Designing a small binder for phosphopantetheine adenylyltransferase

How can one small protein satisfy a surface that is oily in one place, charged in another and lined with exposed backbone in between? That is the problem posed by this site on phosphopantetheine adenylyltransferase from an Oscillospiraceae bacterium. All structures and binding effects here are computed; no binder was made or measured.

The target sequence is: MKTAIVTGSFDPITTGHEDLIRRAAAIFDKVVIVIVANTEKQSGMFCAKDRLLFAEKLAEHLTAEGAGQVEAMLYGGLTSEAAHLAEAKFIVRGIRNASDFDYEYGLANIMKRFDRELETVFIPSAPQLSCVSATYVRELLKYGFSLDGAVPECIAALVRERFERK

The starting binder, a 78-residue helical miniprotein, is: MRRRFRRGGRRFTDEEFEQIAKLFSEVFDVNEETILKVAHRLSDIDDLEKLIDAVAYLFGLDGDDIDEVWDELEEILR

The predicted pose of the binder on its target:
Amino acid sequence: MKTAIVTGSFDPITTGHEDLIRRAAAIFDKVVIVIVANTEKQSGMFCAKDRLLFAEKLAEHLTAEGAGQVEAMLYGGLTSEAAHLAEAKFIVRGIRNASDFDYEYGLANIMKRFDRELETVFIPSAPQLSCVSATYVRELLKYGFSLDGAVPECIAALVRERFERK
Amino acid sequence: MRRRFRRGGRRFTDEEFEQIAKLFSEVFDVNEETILKVAHRLSDIDDLEKLIDAVAYLFGLDGDDIDEVWDELEEILR
């Protein structure tokens, strides 16, 4: 069984993340979305529980549509520890351009200093999604703009509802 | 847009490391003590921007996360 993790703050999870996770689920037997957060502090636009809920709903959607086995977890410690907990030997990262690759290659080598058994796999991002980021989504929310194309459709209403509840 | 213009490297103080670890803990909800231990293990990296990137990566954060706190990082480094 080959398990990969995809990590990030996911505040909130975006269509860019969705695309990466869906493509990873087609490669690996299981993908675990790791939300970088602890439950003890409120940080960012969405609390850790809401970010986990968004990721769990996306994971259920992707699994149900046949993309592959997808799960979600919270972990605010080292990525190598999260990988161990998920029984994962792979990290999947998205690459938008050559500058991203140079940056990510160096970081993957540093990861090996902390866990020699953890392999980094790069997937080229879809060009039309390269401008989508959690920061962009948060701006859309702040100004009351549509989330279409920026937040996974299956969670867009939930994301807006949780933002407005604050 | 994701990477800012790279600044020249310099040796940095323990106080700067502590301020950066506190910032990351407050913004990203990661363990401050673990950040400091990891940063010290990477003391052979002599460019603080590269060290910050490496530490962020080890906690599963990315360049977009770094961009979010960039103004605060610049203030600490000044």
């Amino acid at each position: 069984m080959k398990t990969a993790i995809v990590t990030g703050s996911f505040d909130p999870i975006t269509t860019g993340h969705e695309d990466l996770i869906r493509r990873a689920a087609a490669i690996f037997d299981k993908v675990v979305i790791v939300i970088v957060a602890n439950t003890e502090k409120q940080s960012g636009m969405f609390c850790a529980k809401d970010r986990l809920l968004f990721a769990e709903k996306l994971a259920e959607h992707l699994t149900a549509e046949g993309a592959g086995q997808v799960e979600a977890m919270l972990y605010g410690g080292l990525t190598s520890e999260a990988a161990h907990l998920a029984e994962a030997k792979f990290i999947v990262r998205g690459i938008r351009n050559a500058s991203d690759f140079d940056y990510e290659y160096g970081l993957a080598n540093i990861m090996k200093r902390f866990d020699r058994e953890l392999e980094t796999v790069f997937i080229p991002s879809a060009p039309q999604l390269s401008c989508v980021s959690a920061t962009y989504v948060r701006e859309l929310l702040k100004y009351g703009f549509s989330l279409d194309g920026a937040v996974p459709e299956c969670i867009a209403a939930l994301v807006r509802e949780r933002f407005e509840r604050k | 847009m994701r990477r800012r213009f790279r600044r020249g490297g310099r040796r940095f103080t323990d106080e700067e490391f502590e301020q950066i670890a506190k910032l990351f803990s407050e913004v990203f909800d990661v363990n401050e003590e673990t950040i400091l231990k990891v940063a010290h293990r990477l003391s052979d990296i002599d460019d603080l921007e590269k060290l910050i990137d490496a530490v962020a990566y080890l906690f599963g954060l990315d360049g977009d996360d770094i961009d979010e706190v960039w103004d605060e990082l610049e203030e600490i480094l000044r």

Each trial mutates the incumbent, meaning the best binder so far, and is judged against it.

The first trial is Leu58Val/Phe59Met, in the binder's third helix. Leu58 lies against the target's Met111 and Phe114 and hydrogen-bonds through its backbone to Thr79, while Phe59 covers the target's Gly77 and Leu78. Does the pair sacrifice predicted binding strength? No, strength improves, and this becomes the incumbent. Val58 keeps the Thr79 bonds and the Phe114 contact, and Met59 rests on Gly77. Slimmer side chains may seat the helix better, though neither can take sole credit.

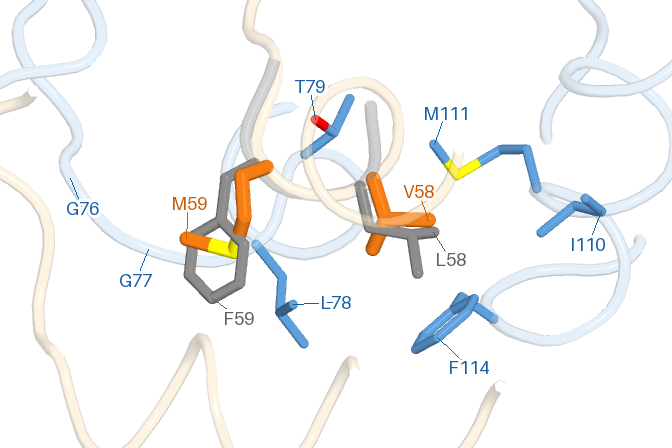
Leu58Val/Phe59Met near the target's Gly77, Thr79 and Phe114, with old side chains gray, new ones orange and target residues blue. These views use one predicted model apiece and draw its polar contacts as dashes; the description keeps to bonds found in a majority of the models.

Next comes Leu42Ser/Ala54Gln/Asp65Asn. Leu42, in the second helix, meets the target's Ile110, Arg113 and Phe114; Ala54 also touches Ile110, and Asp65 hydrogen-bonds to the target's Ser9. Is this variant a predicted improvement? No, it is a large step backward, with no reliable bound arrangement to inspect. Putting polar groups against an oily patch is a plausible cause.

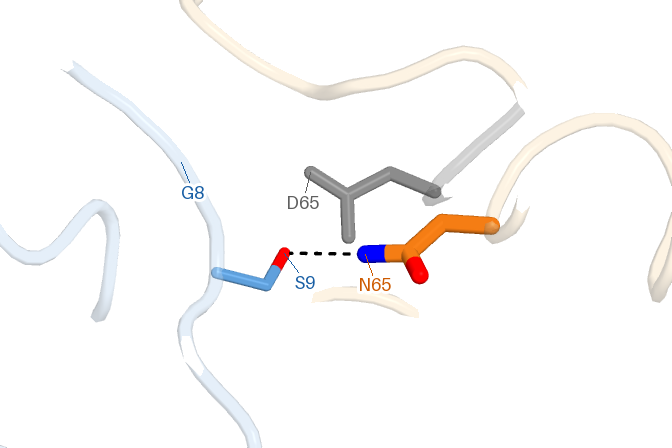
Asp65Asn beside the target's Gly8 and Ser9.

Met59Trp enlarges the side chain resting on the target's Gly77. In the prediction, does it help or hurt? It hurts badly. Trp59 reaches the target's Leu78 and hydrogen-bonds to the backbone of Gly76 and Gly77, but the binder's Leu61 leaves the target's Val36. The rigid ring probably displaces its neighbors, so added contacts need not mean a better fit.

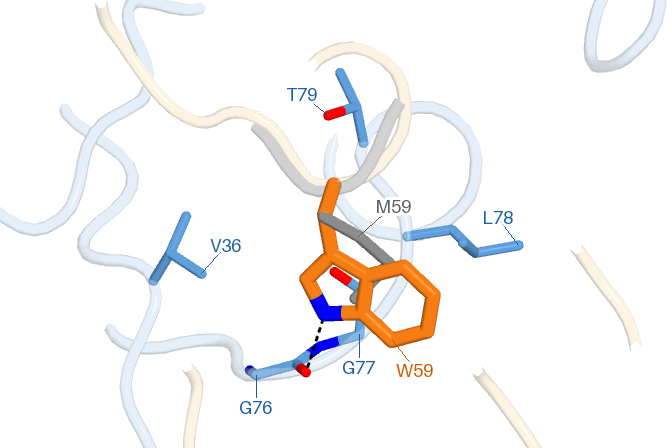
Met59Trp by the target's Gly76, Gly77 and Leu78.

Arg41Ala shortens a second-helix residue that leans on the target's Phe114 and hydrogen-bonds to the backbone of Arg113. What does it do to predicted affinity? It lowers it. Ala41 only grazes Arg113, and a methyl group seems too short to cover the aromatic ring as arginine does.

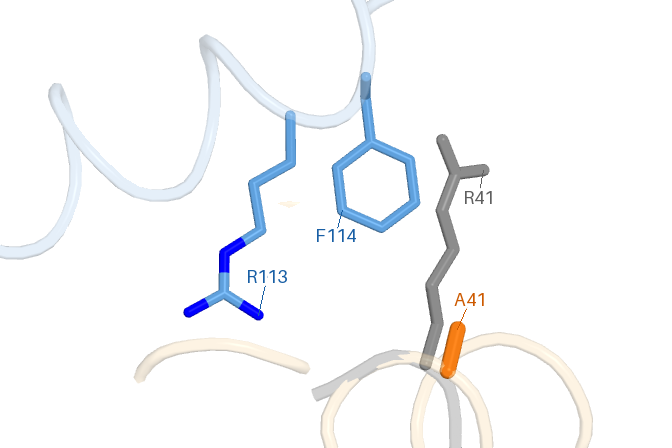
Arg41Ala opposite the target's Arg113 and Phe114.

Val27Asp/Asp29Gly alters the end of the first helix and the following loop. Val27's backbone bonds to the target's Ser43, while Asp29 lies along the target's Asn38 to Ser43 loop and forms a salt bridge with Arg51. Is the variant a stronger binder in the model? No, it is about equivalent. Asp27 makes little contact and Gly29 has just a backbone bond to Ser43. The salt bridge appears dispensable, or its loss is offset elsewhere.

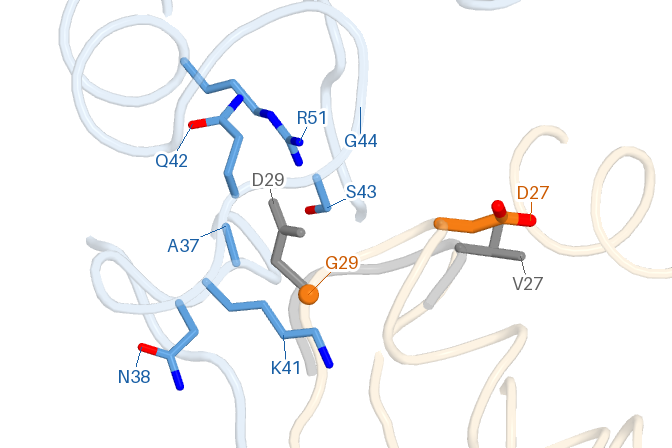
Val27Asp/Asp29Gly near the target's Asn38, Ser43 and Arg51.

Glu32Asp trims a second-helix residue with no lasting target contact. Does it sacrifice predicted strength? No, strength is preserved. Asp32 gains a salt bridge with the target's Lys41, but such pairs often earn little when water competes for both charges.

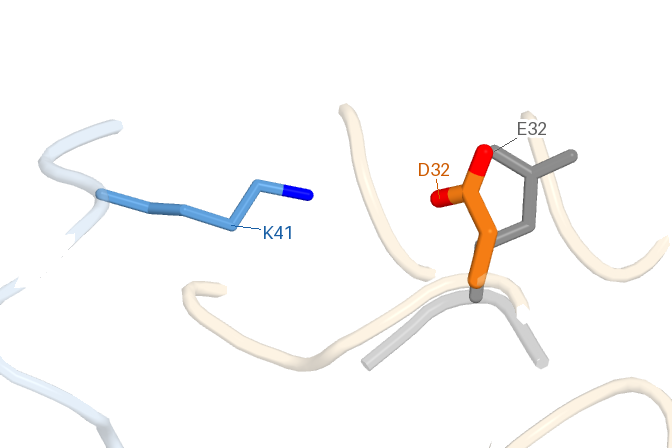
Glu32Asp with the target's Lys41.

Arg41Glu/Leu42Trp/Ala54Tyr changes binder residues that together touch the target's Ile110, Arg113 and Phe114. Is it a predicted improvement on the incumbent? No, it falls far behind. Trp42 keeps leucine's partners and Tyr54 reaches the target's Leu107, but Glu41 scarcely meets Phe114, and the binder's Asp44 loses its salt bridge to Arg113. Crowding and the loss of arginine may both contribute.

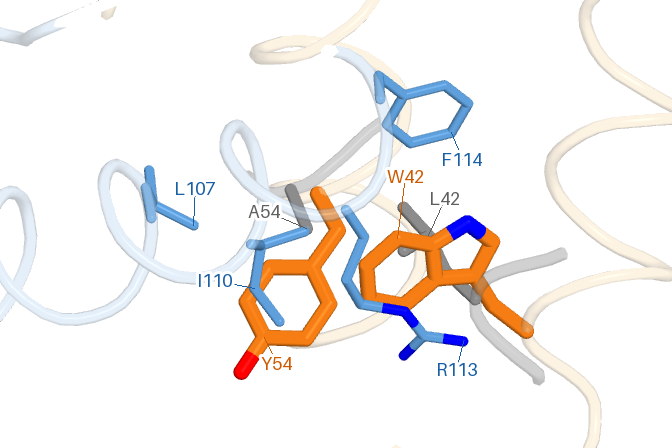
Leu42Trp/Ala54Tyr against the target's Leu107, Ile110, Arg113 and Phe114.

Glu26Asp/Ile45Leu/Asp67Glu makes conservative swaps at residues that brush the target's Ser43, Ile110 and Arg96, respectively. Does this help or hurt predicted binding? Neither. Asp26 and Leu45 stay peripheral, and although the longer Glu67 pairs with Arg96, this new salt bridge brings no evident net gain.

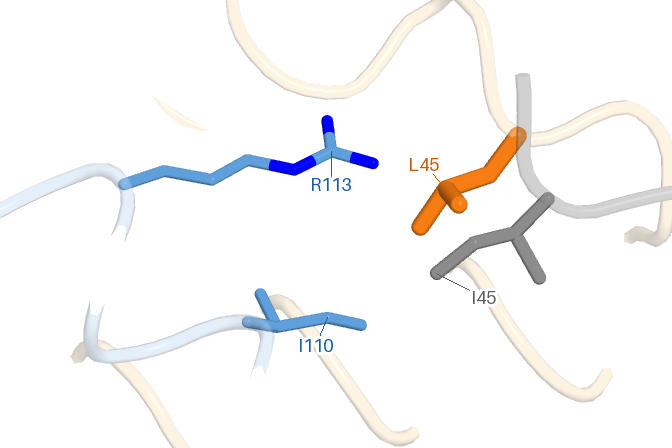
Ile45Leu near the target's Ile110 and Arg113.

Asp29Asn removes the loop charge that faces the target's Arg51. What happens to predicted affinity? Nothing meaningful; it holds steady. Asn29 gives up the salt bridge but still hydrogen-bonds to the target's Asn38 and Ser43. As with glycine, the charge here seems optional.

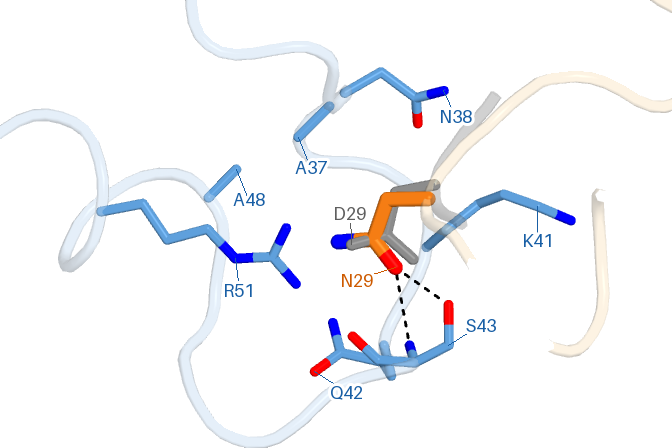
Asp29Asn among the target's Asn38, Ser43 and Arg51.

In Glu49Tyr/Asp67Ser/Glu68Pro, the first two positions lightly touch the target's Tyr103 and Arg96, and Glu68 forms a salt bridge with its Arg138. Is this variant predicted to bind more strongly? No, more weakly. None of the new residues holds a steady contact. Proline removes the charge pair and may distort the fourth helix, though its share of the loss is uncertain.

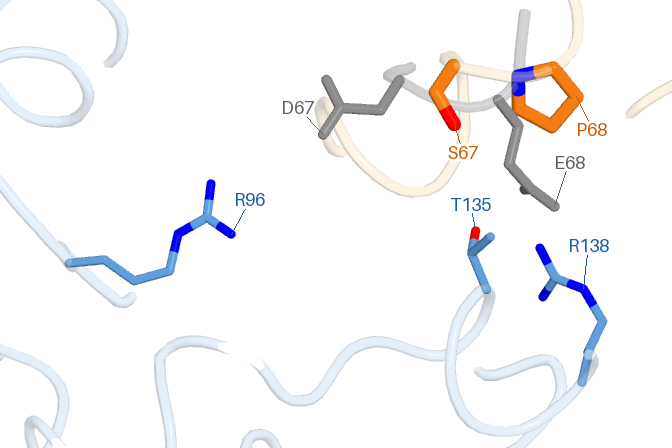
Asp67Ser/Glu68Pro near the target's Arg96, Thr135 and Arg138.

Asp29Tyr/Leu61Thr pairs a change at the Arg51-facing position with one at Leu61, a loop residue that rests on the target's Val36 and bonds through its backbone to Arg93. Does it sacrifice modelled strength? Yes, a great deal. Tyr29 spreads across the target's Ser9, Ala37 and Gly44 and hydrogen-bonds to Arg51, while Thr61 loses Val36. Either the added bulk or the lost hydrophobic contact could be responsible.

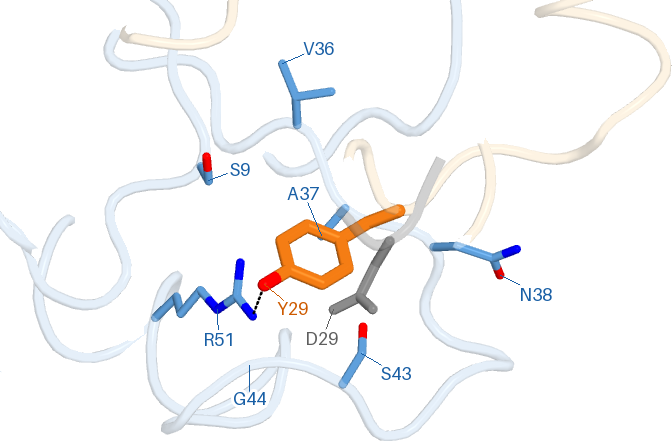
Asp29Tyr beside the target's Ser9, Ala37, Ser43 and Arg51.

Glu49Arg reverses a charge on the third helix, at a residue that just skims the target's Tyr103. Is it a predicted improvement? Yes, and it becomes the incumbent. Arg49 has no persistent target partner, so direct contacts do not explain the gain. It might ease repulsion within this acidic stretch of the binder.

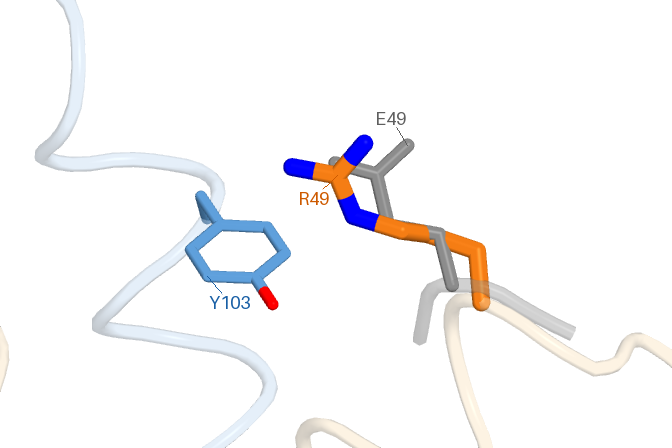
Glu49Arg near the target's Tyr103.

Glu26Asp/Leu42Asn changes a residue at the fringe of the target's Ser43 and the leucine now lying on its Arg113 and Phe114. Does the pair help or hurt in the model? It hurts severely. Asp26 remains marginal, and Asn42 loses Phe114. Since Glu26Asp was tolerated in an earlier combination, the polar replacement for leucine is the likelier cause.

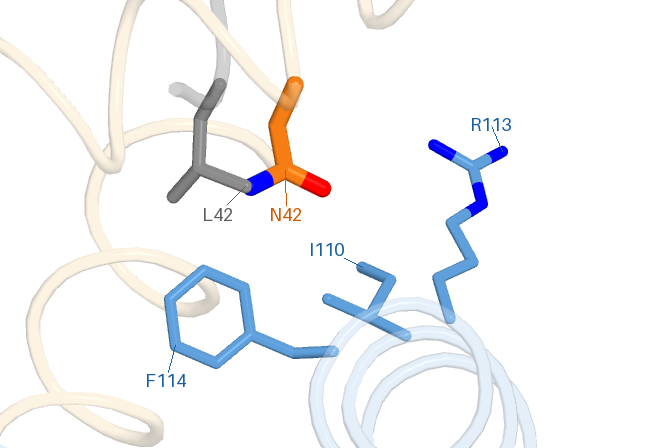
Leu42Asn opposite the target's Ile110, Arg113 and Phe114.

Tyr57Ser/Asp65Gln replaces a third-helix ring nestled among the target's Arg93, Leu107, Ala108 and Met111, with a hydrogen bond to Thr120, along with the aspartate bound to Ser9. What does this do to predicted affinity? It lowers it. Ser57 retains Leu107 and makes a backbone bond to the target's Thr79, while Gln65 still bonds to Ser9's side chain but not its backbone. The space vacated by the ring probably accounts for much of the loss.

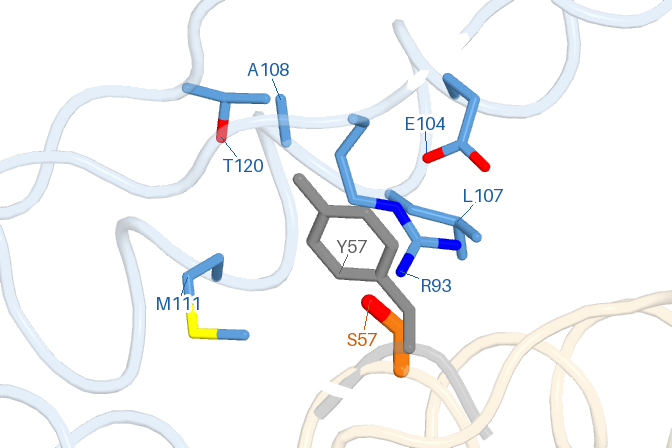
Tyr57Ser among the target's Arg93, Leu107, Met111 and Thr120.

Leu42Ser/Asp64Glu/Asp67Ser combines the Phe114-facing position with two in the fourth helix: Asp64 touches the target's Ser133, and Asp67 now pairs with its Arg96. Is the variant a stronger predicted binder? No, it is far weaker. Glu64 adds a hydrogen bond to the backbone of the target's Ala134, but Ser42 makes only faint contact and Ser67 lets go of Arg96. The earlier polar substitutions make position 42 a leading suspect.

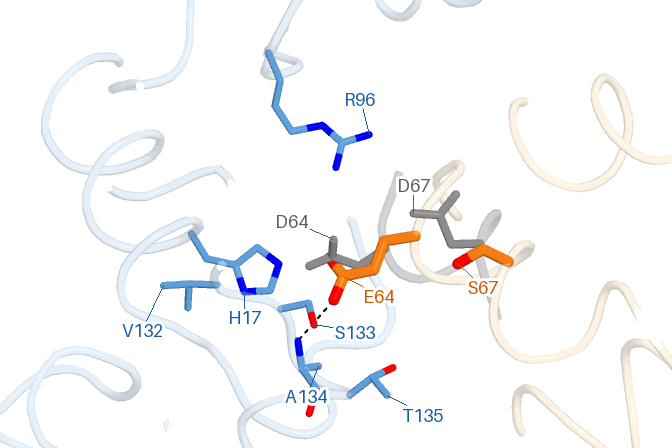
Asp64Glu/Asp67Ser near the target's Arg96, Ser133 and Ala134.

Asn31Asp/Val38Ala/Asp64Glu alters a loop residue grazing the target's Asn38, a second-helix residue grazing its Leu78, and again the aspartate at Ser133. Does it sacrifice predicted strength? No, strength improves, giving a new incumbent. Asp31 hydrogen-bonds to Asn38, Ala38 remains marginal, and Glu64 again reaches the Ala134 backbone. Both polar gains may matter, but the mutations cannot be credited separately.

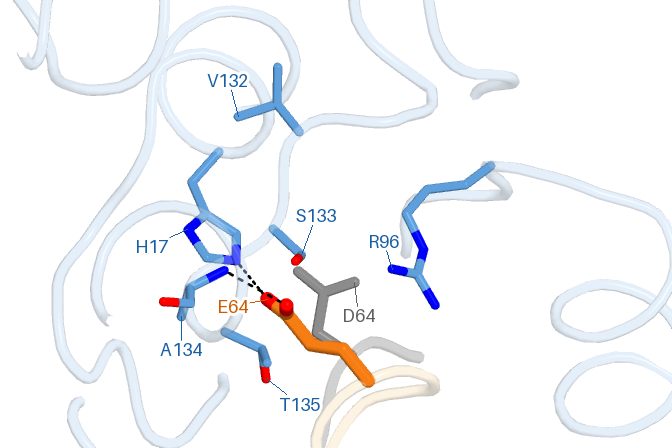
Asp64Glu with the target's Ser133, Ala134 and Thr135.

In Val30Leu/Ile45Asp/Gly63Arg, the loop residue Val30 sits on the target's Val36 and Gly76, Ile45 brushes its Ile110, and Gly63, in the fourth helix, lies close to its Asp100 and Tyr103. Is this a predicted improvement? No, it is a step backward. Leu30 keeps the same partners and Asp45 has none, while Arg63 bonds to the target's Ser99 and pairs with Asp100. The binder's Phe28 loses its contacts, suggesting a shift in fit that the new bonds do not repay.

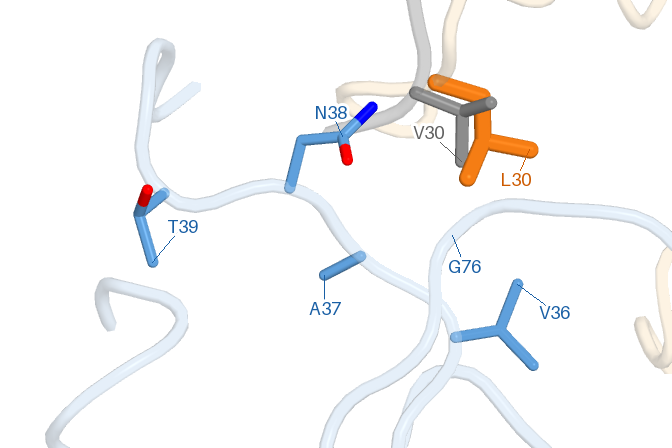
Val30Leu beside the target's Val36 and Gly76.

The best design carries Asn31Asp/Val38Ala/Glu49Arg/Leu58Val/Phe59Met/Asp64Glu. It is predicted to bind far better than the start, with a confidently modelled interface.

Its sequence is: MRRRFRRGGRRFTDEEFEQIAKLFSEVFDVDEETILKAAHRLSDIDDLRKLIDAVAYVMGLDGEDIDEVWDELEEILR

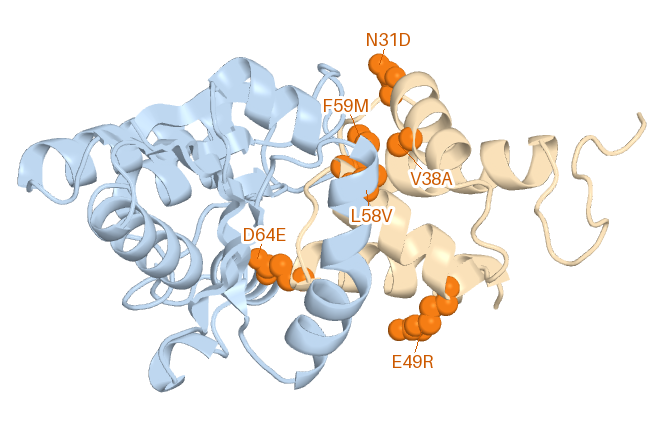
The final complex, with the target pale blue, the binder pale orange and side chains that differ from the start as orange spheres.

What, then, does this target want? The predictions favor a hydrophobic center of moderate bulk: the binder's Tyr57 against the target's Leu107 and Met111, and Leu42, Val58 and the long Arg41 over Phe114. Alongside, they favor a flexible Met59 on the target's Gly77 and Leu61 on its Val36, with the backbone of binder residues 58 and 60 hydrogen-bonded to Thr79.

Around that center, the favored design offers hydrogen-bond acceptors: Asp31 for the target's Asn38, Glu64 for its Ala134 backbone and Asp65 for its Ser9. The binder's Asp44, Asp67 and Glu68 meet the target's Arg113, Arg96 and Arg138. Position 29 tolerates small neutral residues, and position 49 does better with arginine than glutamate for reasons that remain unclear.

The predictions argue most directly against tryptophan at binder position 59 and alanine at 41. Less directly, because other mutations came along, they disfavor polar residues at 42, large rings at 29, 42 and 54, serine at 57 and proline at 68. An extra salt bridge at the rim gives little reason, by itself, to expect tighter binding.